Engineer: The target is a DUF3786 domain-containing protein from Bacillota: MCSKNQNAFLKAVKEFSARDPQEMAELSGAAFKENIFCIQYCGLPLTISHPGGEFSFQQAGKNFKIPEPTQEEKVVILQYLTSASGLPVRGQWLSFLDLRGGQLHWHPFQKEALEPLAQGYFNRREKFLELGKQHGGNIYEKGDAGIIIPALPRLPLAFVLWEGGDEFPPRSMILFDTVSESYLTTAGLYVLAIQVLIRIWFPGDTRFASRP

The starting design is a 71-residue minibinder: MSEKLKLLKETAREVVYYNLIRKSMDYIIDHVEKGYLEELLKVFEELKDEAEGDNKKIAEKYIKKIKKKLQ

Folding the sequences together gives this model.
Amino acid sequence: MCSKNQNAFLKAVKEFSARDPQEMAELSGAAFKENIFCIQYCGLPLTISHPGGEFSFQQAGKNFKIPEPTQEEKVVILQYLTSASGLPVRGQWLSFLDLRGGQLHWHPFQKEALEPLAQGYFNRREKFLELGKQHGGNIYEKGDAGIIIPALPRLPLAFVLWEGGDEFPPRSMILFDTVSESYLTTAGLYVLAIQVLIRIWFPGDTRFASRP
Amino acid sequence: MSEKLKLLKETAREVVYYNLIRKSMDYIIDHVEKGYLEELLKVFEELKDEAEGDNKKIAEKYIKKIKKKLQ
Repeated sequence: MCSKNQNAFLKAVKEFSARDPQEMAELSGAAFKENIFCIQYCGLPLTISHPGGEFSFQQAGKNFKIPEPTQEEKVVILQYLTSASGLPVRGQWLSFLDLRGGQLHWHPFQKEALEPLAQGYFNRREKFLELGKQHGGNIYEKGDAGIIIPALPRLPLAFVLWEGGDEFPPRSMILFDTVSESYLTTAGLYVLAIQVLIRIWFPGDTRFASRP
Repeated sequence: MSEKLKLLKETAREVVYYNLIRKSMDYIIDHVEKGYLEELLKVFEELKDEAEGDNKKIAEKYIKKIKKKLQ
């Protein structure tokens, strides 16, 4: 067991447990009833108990298995709920570099997210879109293939591929609604983007997450 | 205090939440100016004093790394 993830989760739960759940639901766009948050995460119905912080996906009976949330997914979702601003989605997009402090994380973001996405789905844009749609995605008309994922109720993420050519390698981009910085720090957005990427397009791949 | 410094301090405090951010912090420590390293050291000393268990060990790791870079 990786104790680093255990301590982070316990700290996030403590902060979450101390907040008024009715206020968190109102500000985050989650539903709250009988000590249970109901929230859509990547198009999947997820419940989270309050104050305990117990996560459960509601299985959809689909042809694919819904993996349990990772420790980092749990932490970032708890921070989303705890820090929610209540501000509405704007429908306008920022690149990662446009975020406050995006430059600080840019090199690792390229290596851990953008390059693997572009390379892993090179010549596979139909599969890329299919998997995104399974997670509630809607086509985004940008690049060679683009899709908007409803990651959290007020935190959509856009994923875009360019397949490149003879002189240019494949590229990708992840875009954030302009409201995103009112819900999570740039570090949180970095983590959310990578966790969503792994869940949808690289399920079972341990390269991106710290795990035992 | 500058905006860059605020963001660096914020990032440093995030390392106790996310393993993925530790890769960013490693890169930052390797490339940021010495004056910022001294400020980051103060943050990790505070985290060490506040933390228990593995979070304390994480803070101690970064203190050691930063002190080595400052030599």

How does it sit?

Analyst: Every structure and outcome here reflects a computed view of the interface, and none is a laboratory measurement. On the binder's first helix, E3 forms a salt bridge with target R100, L7 rests against R100 and G101, and Y17 and Y18 reach target V75 and Q79. Binder L20 and I21, in the following loop, cover target Y190 and V191. The second helix lies along target L104, H105, H107 and E112.

Engineer: Would a mutant with E14R and K23R lose its grip?

Analyst: Yes, its predicted grip is far looser, so the starting design remains the current lead. Binder E14 hydrogen-bonds to target T185, and K23 pairs with target E112, but the mutant has no reliable placement. The charge reversal at 14 is a plausible cause, though K23R may contribute.

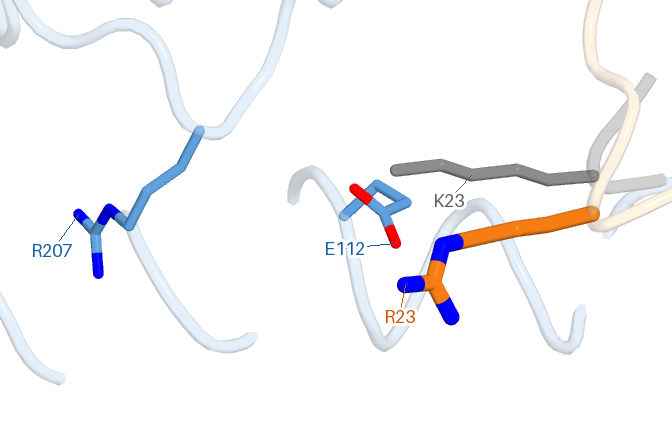
K23R overlaid on the earlier pose near target E112 and R207, with the old side chain gray, the new one orange and target residues blue. Each close-up shows one of several predicted models, with close polar atoms joined by dashes; the text goes by what most predictions agree on, which may be fewer bonds.

Engineer: Do L7K and L8M improve affinity?

Analyst: No, predicted affinity drops, and both are set aside. M8 still meets target L104, but K7 brings a positive charge beside target R100, probably an unfavorable pairing. The binder also shifts, rearranging the hydrogen bonds of its Y17 and Y18.

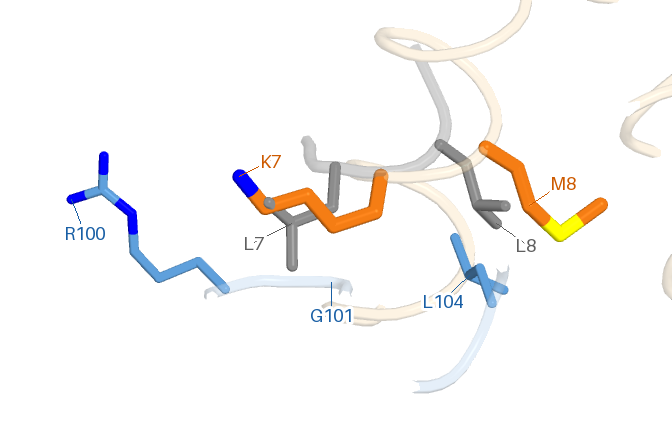
L7K and L8M with target R100, G101 and L104.

Engineer: Where does Y27L rank against the current lead?

Analyst: Above it in predicted binding, so it takes over. In the second helix, tyrosine lies against target H107, whereas leucine reaches both H107 and P108. A compact aliphatic group may fit these rings better. Binder L20 also picks up target F208.

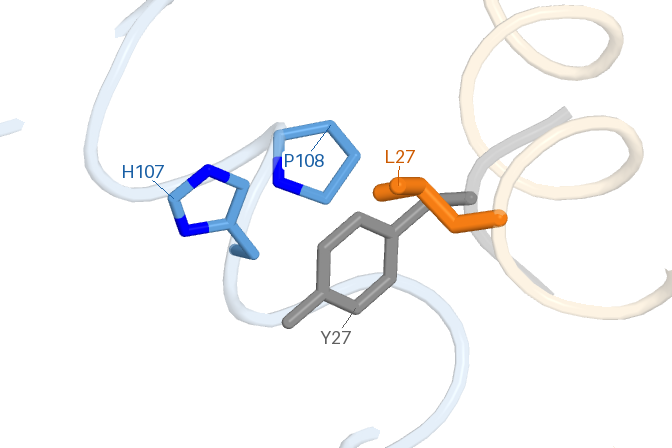
Y27L with target H107 and P108.

Engineer: Would Y17E with I21T loosen the hold?

Analyst: No, the modelled hold tightens, and both are carried forward. Binder 17 gives up target V75 and a hydrogen bond to E15, but gains a salt bridge with K11. The smaller, polar T21 keeps isoleucine's contacts with target H105, A187 and Y190, while binder Y18 loses V76 and Q79. The new charge pair could explain the gain, but neither mutation appears alone.

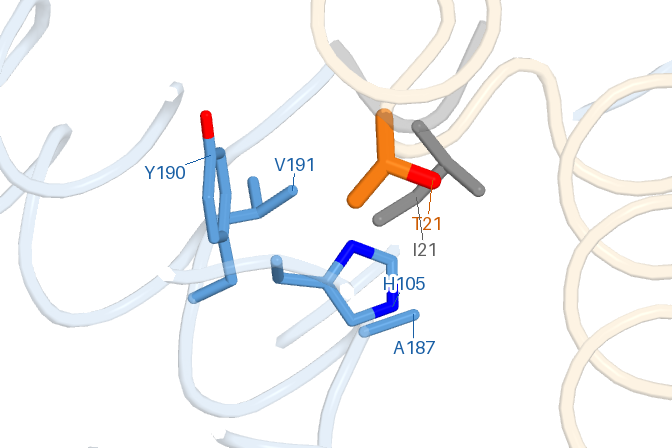
I21T with target H105, A187, Y190 and V191.

Engineer: Is affinity higher with L7M and R22L?

Analyst: No, computed affinity is about steady, and the current lead stays. Methionine, flexible and nonpolar, covers target R100 and G101 as leucine does. Binder R22, early in the second helix, only grazes target P212, and L22 has no lasting partner, so little changes.

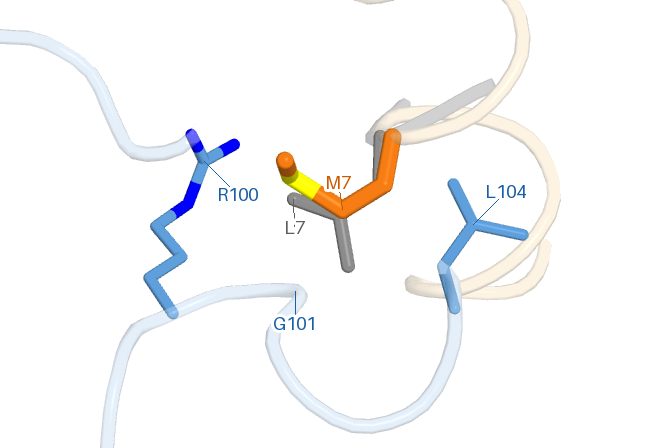
L7M with target R100, G101 and L104.

Engineer: How does a mutant with S24R and L27F rank?

Analyst: Far below the current lead in predicted binding, with no dependable pose. Binder S24 hydrogen-bonds to target H105 and sits against P108 and Y190, while L27 also touches P108. Two larger side chains may crowd this patch, though either could be responsible.

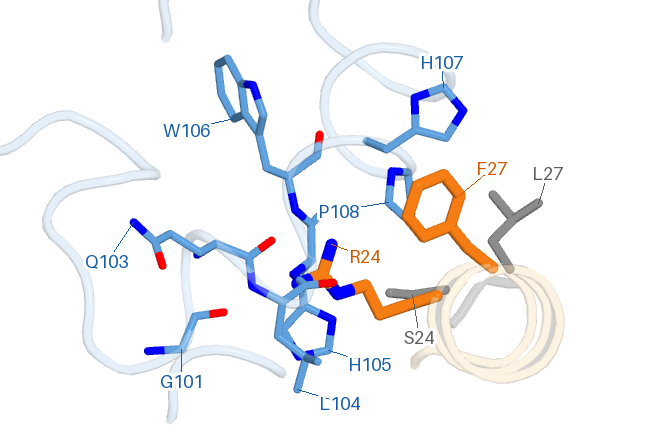
S24R and L27F overlaid on the earlier pose near target L104, H105, H107 and P108.

Engineer: Do Y18F and K23G cost any grip?

Analyst: Yes, the expected grip loosens, and neither is kept. F18 still lies against target K11 and V75, but has no hydroxyl to hydrogen-bond with E15. G23 loses target E112, and glycine tends to destabilize helices. Both losses could matter.

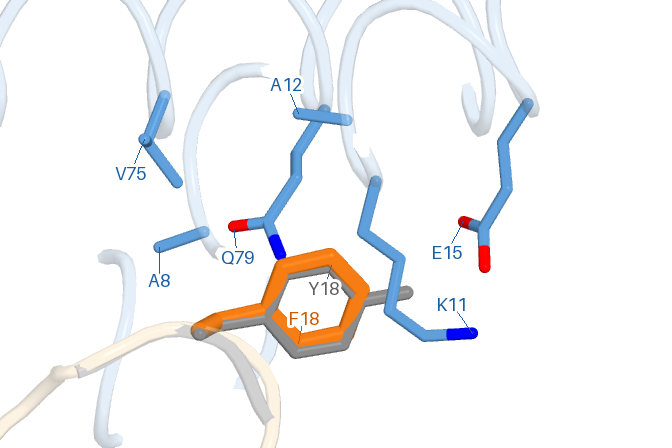
Y18F with target K11, A12, E15 and V75.

Engineer: Does affinity rise with L7V and D54Q?

Analyst: No, predicted affinity falls steeply, so the current lead stands. V7 retains target R100 and G101 and adds L104, while position 54, in the binder's fourth helix, only skims the target either way. Binder E14 loses target A187, but the contacts hardly explain so large a fall. Valine's poor fit to helices is one possibility.

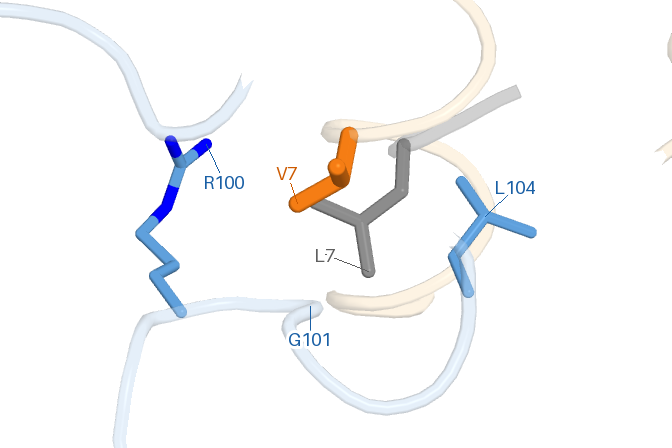
L7V with target R100, G101 and L104.

Engineer: Where would I28L rank?

Analyst: Far below the current lead in modelled binding, so isoleucine stays. In the second helix, I28 rests on target L104, which leucine scarcely reaches. The two are equal in size, so branching probably matters here. A salt bridge gained between binder K23 and target E112 does not compensate.

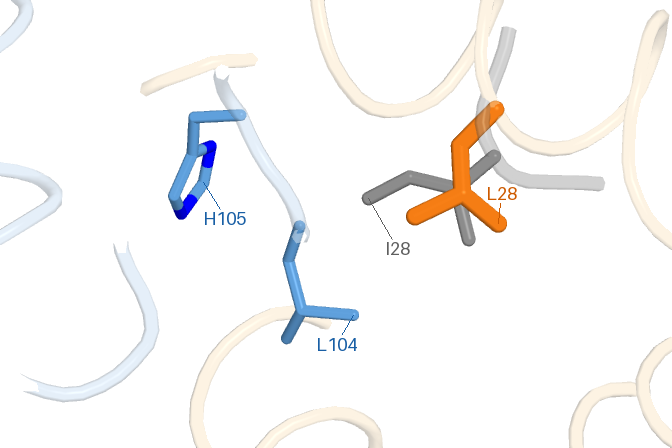
I28L with target L104 and H105.

Engineer: Would L8E with E17D weaken the grip?

Analyst: Yes, the predicted grip is much weaker, and both are dropped. No trustworthy pose emerges. E8 puts a charge where leucine meets the nonpolar target L104, and the shorter D17 may struggle to reach target K11. Their effects cannot be separated.

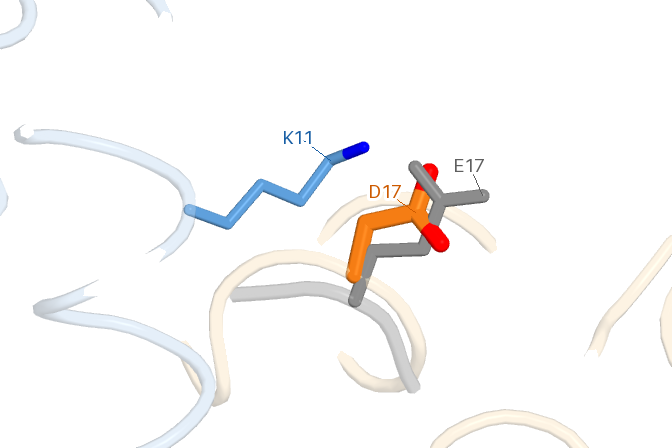
E17D with target K11.

Engineer: Do L7H and E10Y raise affinity?

Analyst: No, expected affinity is far lower, and the current lead holds. Both first-helix positions face target R100, L7 through nonpolar contact and E10 through a salt bridge. The mutant's placement is uncertain, so crowding by two rings is only an inference.

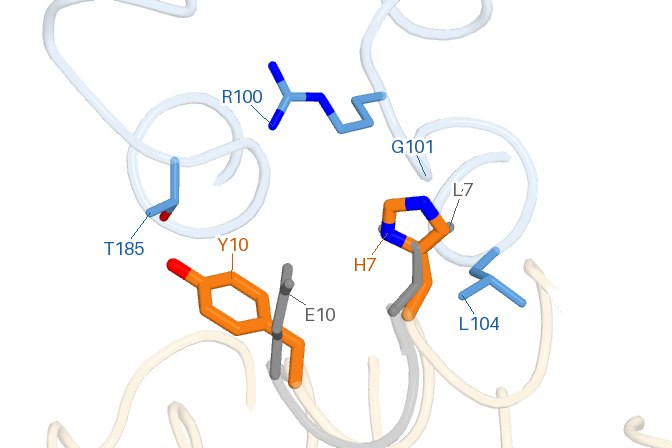
L7H and E10Y with target R100, G101, L104 and T185.

Engineer: How does N19G compare with the current lead?

Analyst: It ranks lower in predicted binding and is not kept. In the binder's loop, N19 leans on target N5 and hydrogen-bonds to it. Glycine merely brushes N5 and A8, probably losing an anchor and making the loop more flexible.

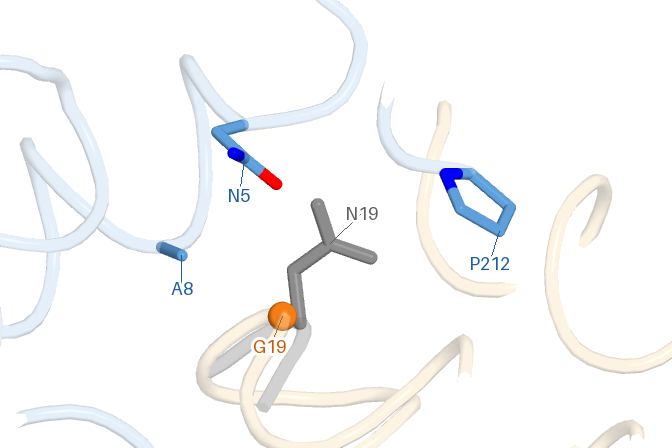
N19G with target N5, A8 and P212.

Engineer: Would E10W with R22Q lose hold of the target?

Analyst: Yes, the computed hold is far looser, and neither is adopted. The mutant finds no convincing pose. Tryptophan replaces the salt bridge to target R100 with a bulky ring. Since R22 hardly reaches the target, position 10 is the likelier cause, though it is not isolated.

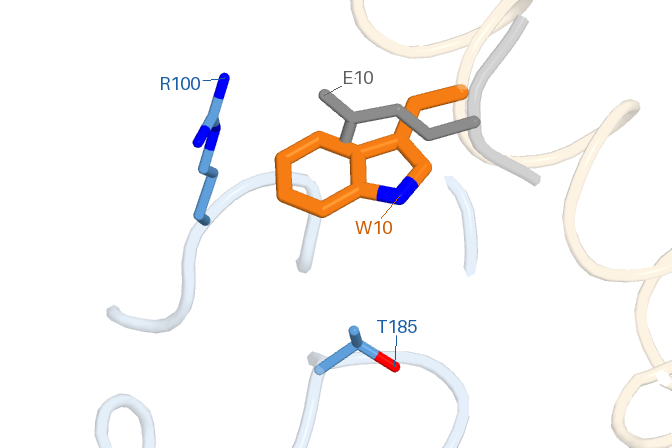
E10W with target R100 and T185.

Engineer: Does affinity improve with R22P and E38K?

Analyst: Yes, predicted affinity improves, and this mutant becomes the current lead. Neither P22 nor K38, in the third helix, touches the target consistently, so direct contacts do not explain it. Proline may steady the start of the second helix. Elsewhere, binder K23 regains its salt bridge with target E112, N19 adds K4 and L20 adds A187, while T11, E14 and S24 lose some packing.

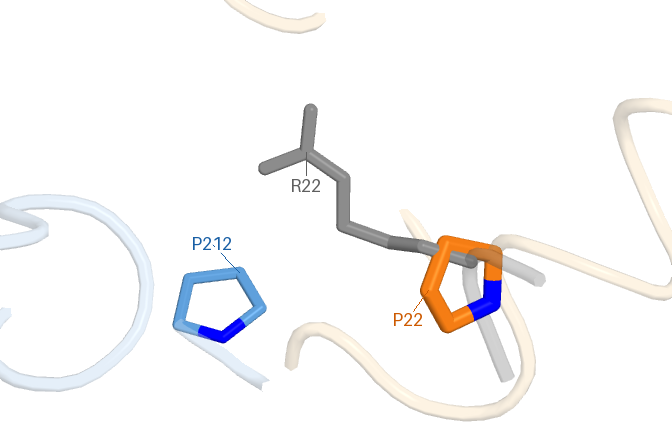
R22P with target P212.

Engineer: Where does E10Q rank?

Analyst: About level in predicted binding, so the current lead keeps E10. Glutamine loses the salt bridge and only skims target R100 and T185. That charge pair seems dispensable, which suggests that the mutants with rings at 10 suffer from bulk or from their accompanying mutations.

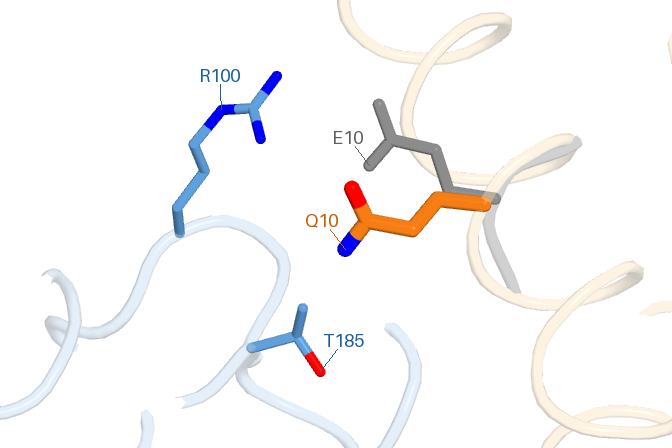
E10Q with target R100 and T185.

Engineer: Would Y18K with N19Q loosen the grip?

Analyst: Yes, the modelled grip is far looser, and the current lead stays. Y18 normally engages target K11, V75 and E15, and N19 engages K4 and N5. Neither replacement finds a stable partner, and the binder sits differently. Lysine beside target K11 may be repelled, while glutamine may be too long to reproduce the bond to N5.

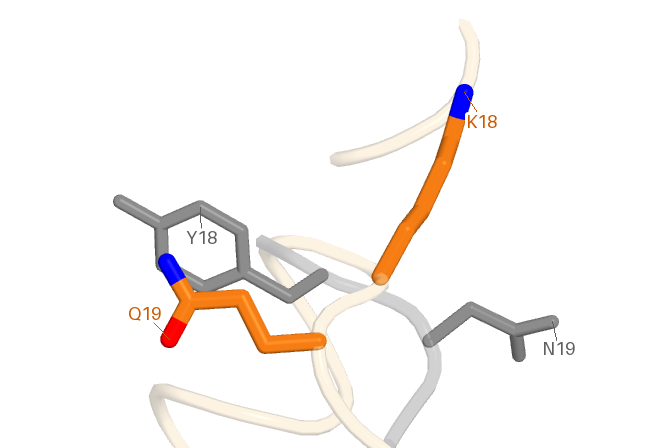
Y18K and N19Q with the old binder overlaid on the new pose, and no target residue near enough to draw.

Engineer: Which design is best overall?

Analyst: The one carrying Y17E, I21T, R22P, Y27L and E38K. Its predicted binding is far better than the starting design's, and its interface is modelled with confidence. Its sequence is: MSEKLKLLKETAREVVEYNLTPKSMDLIIDHVEKGYLKELLKVFEELKDEAEGDNKKIAEKYIKKIKKKLQ

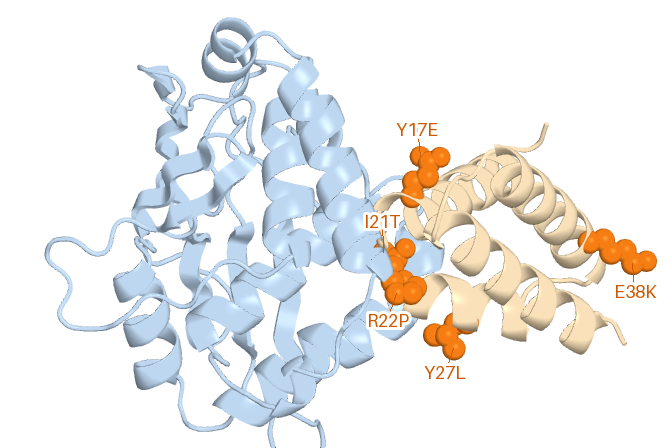
The final complex, with the target pale blue, the binder pale orange and side chains that differ from the start as orange spheres.

Engineer: What does this target want from a binder?

Analyst: The predictions favor well-fitted nonpolar side chains along target R100 to P108: leucine or perhaps methionine at binder 7, leucine at 8 and 27, and isoleucine at 28. The evidence is clearest for 27 and 28, which change alone. In the loop, L20 and T21 cover the patch around target A187, Y190 and V191.

Around these, the predictions favor specific polar partners: binder E14 for target T185, E17 for K11, Y18 for E15, N19 for N5, K23 for E112 and the small S24 for H105. Most of that evidence comes from paired mutations, as does the case for proline at 22. Binder E3 and E10 pair with target R100, though glutamine serves about as well at 10.

They disfavor positive charges facing target R100 or K11, a charge against L104, bulky replacements at binder 10, 24 and 27, and glycine at 19 or 23. Even swapping isoleucine for leucine at 28 carries a large predicted cost.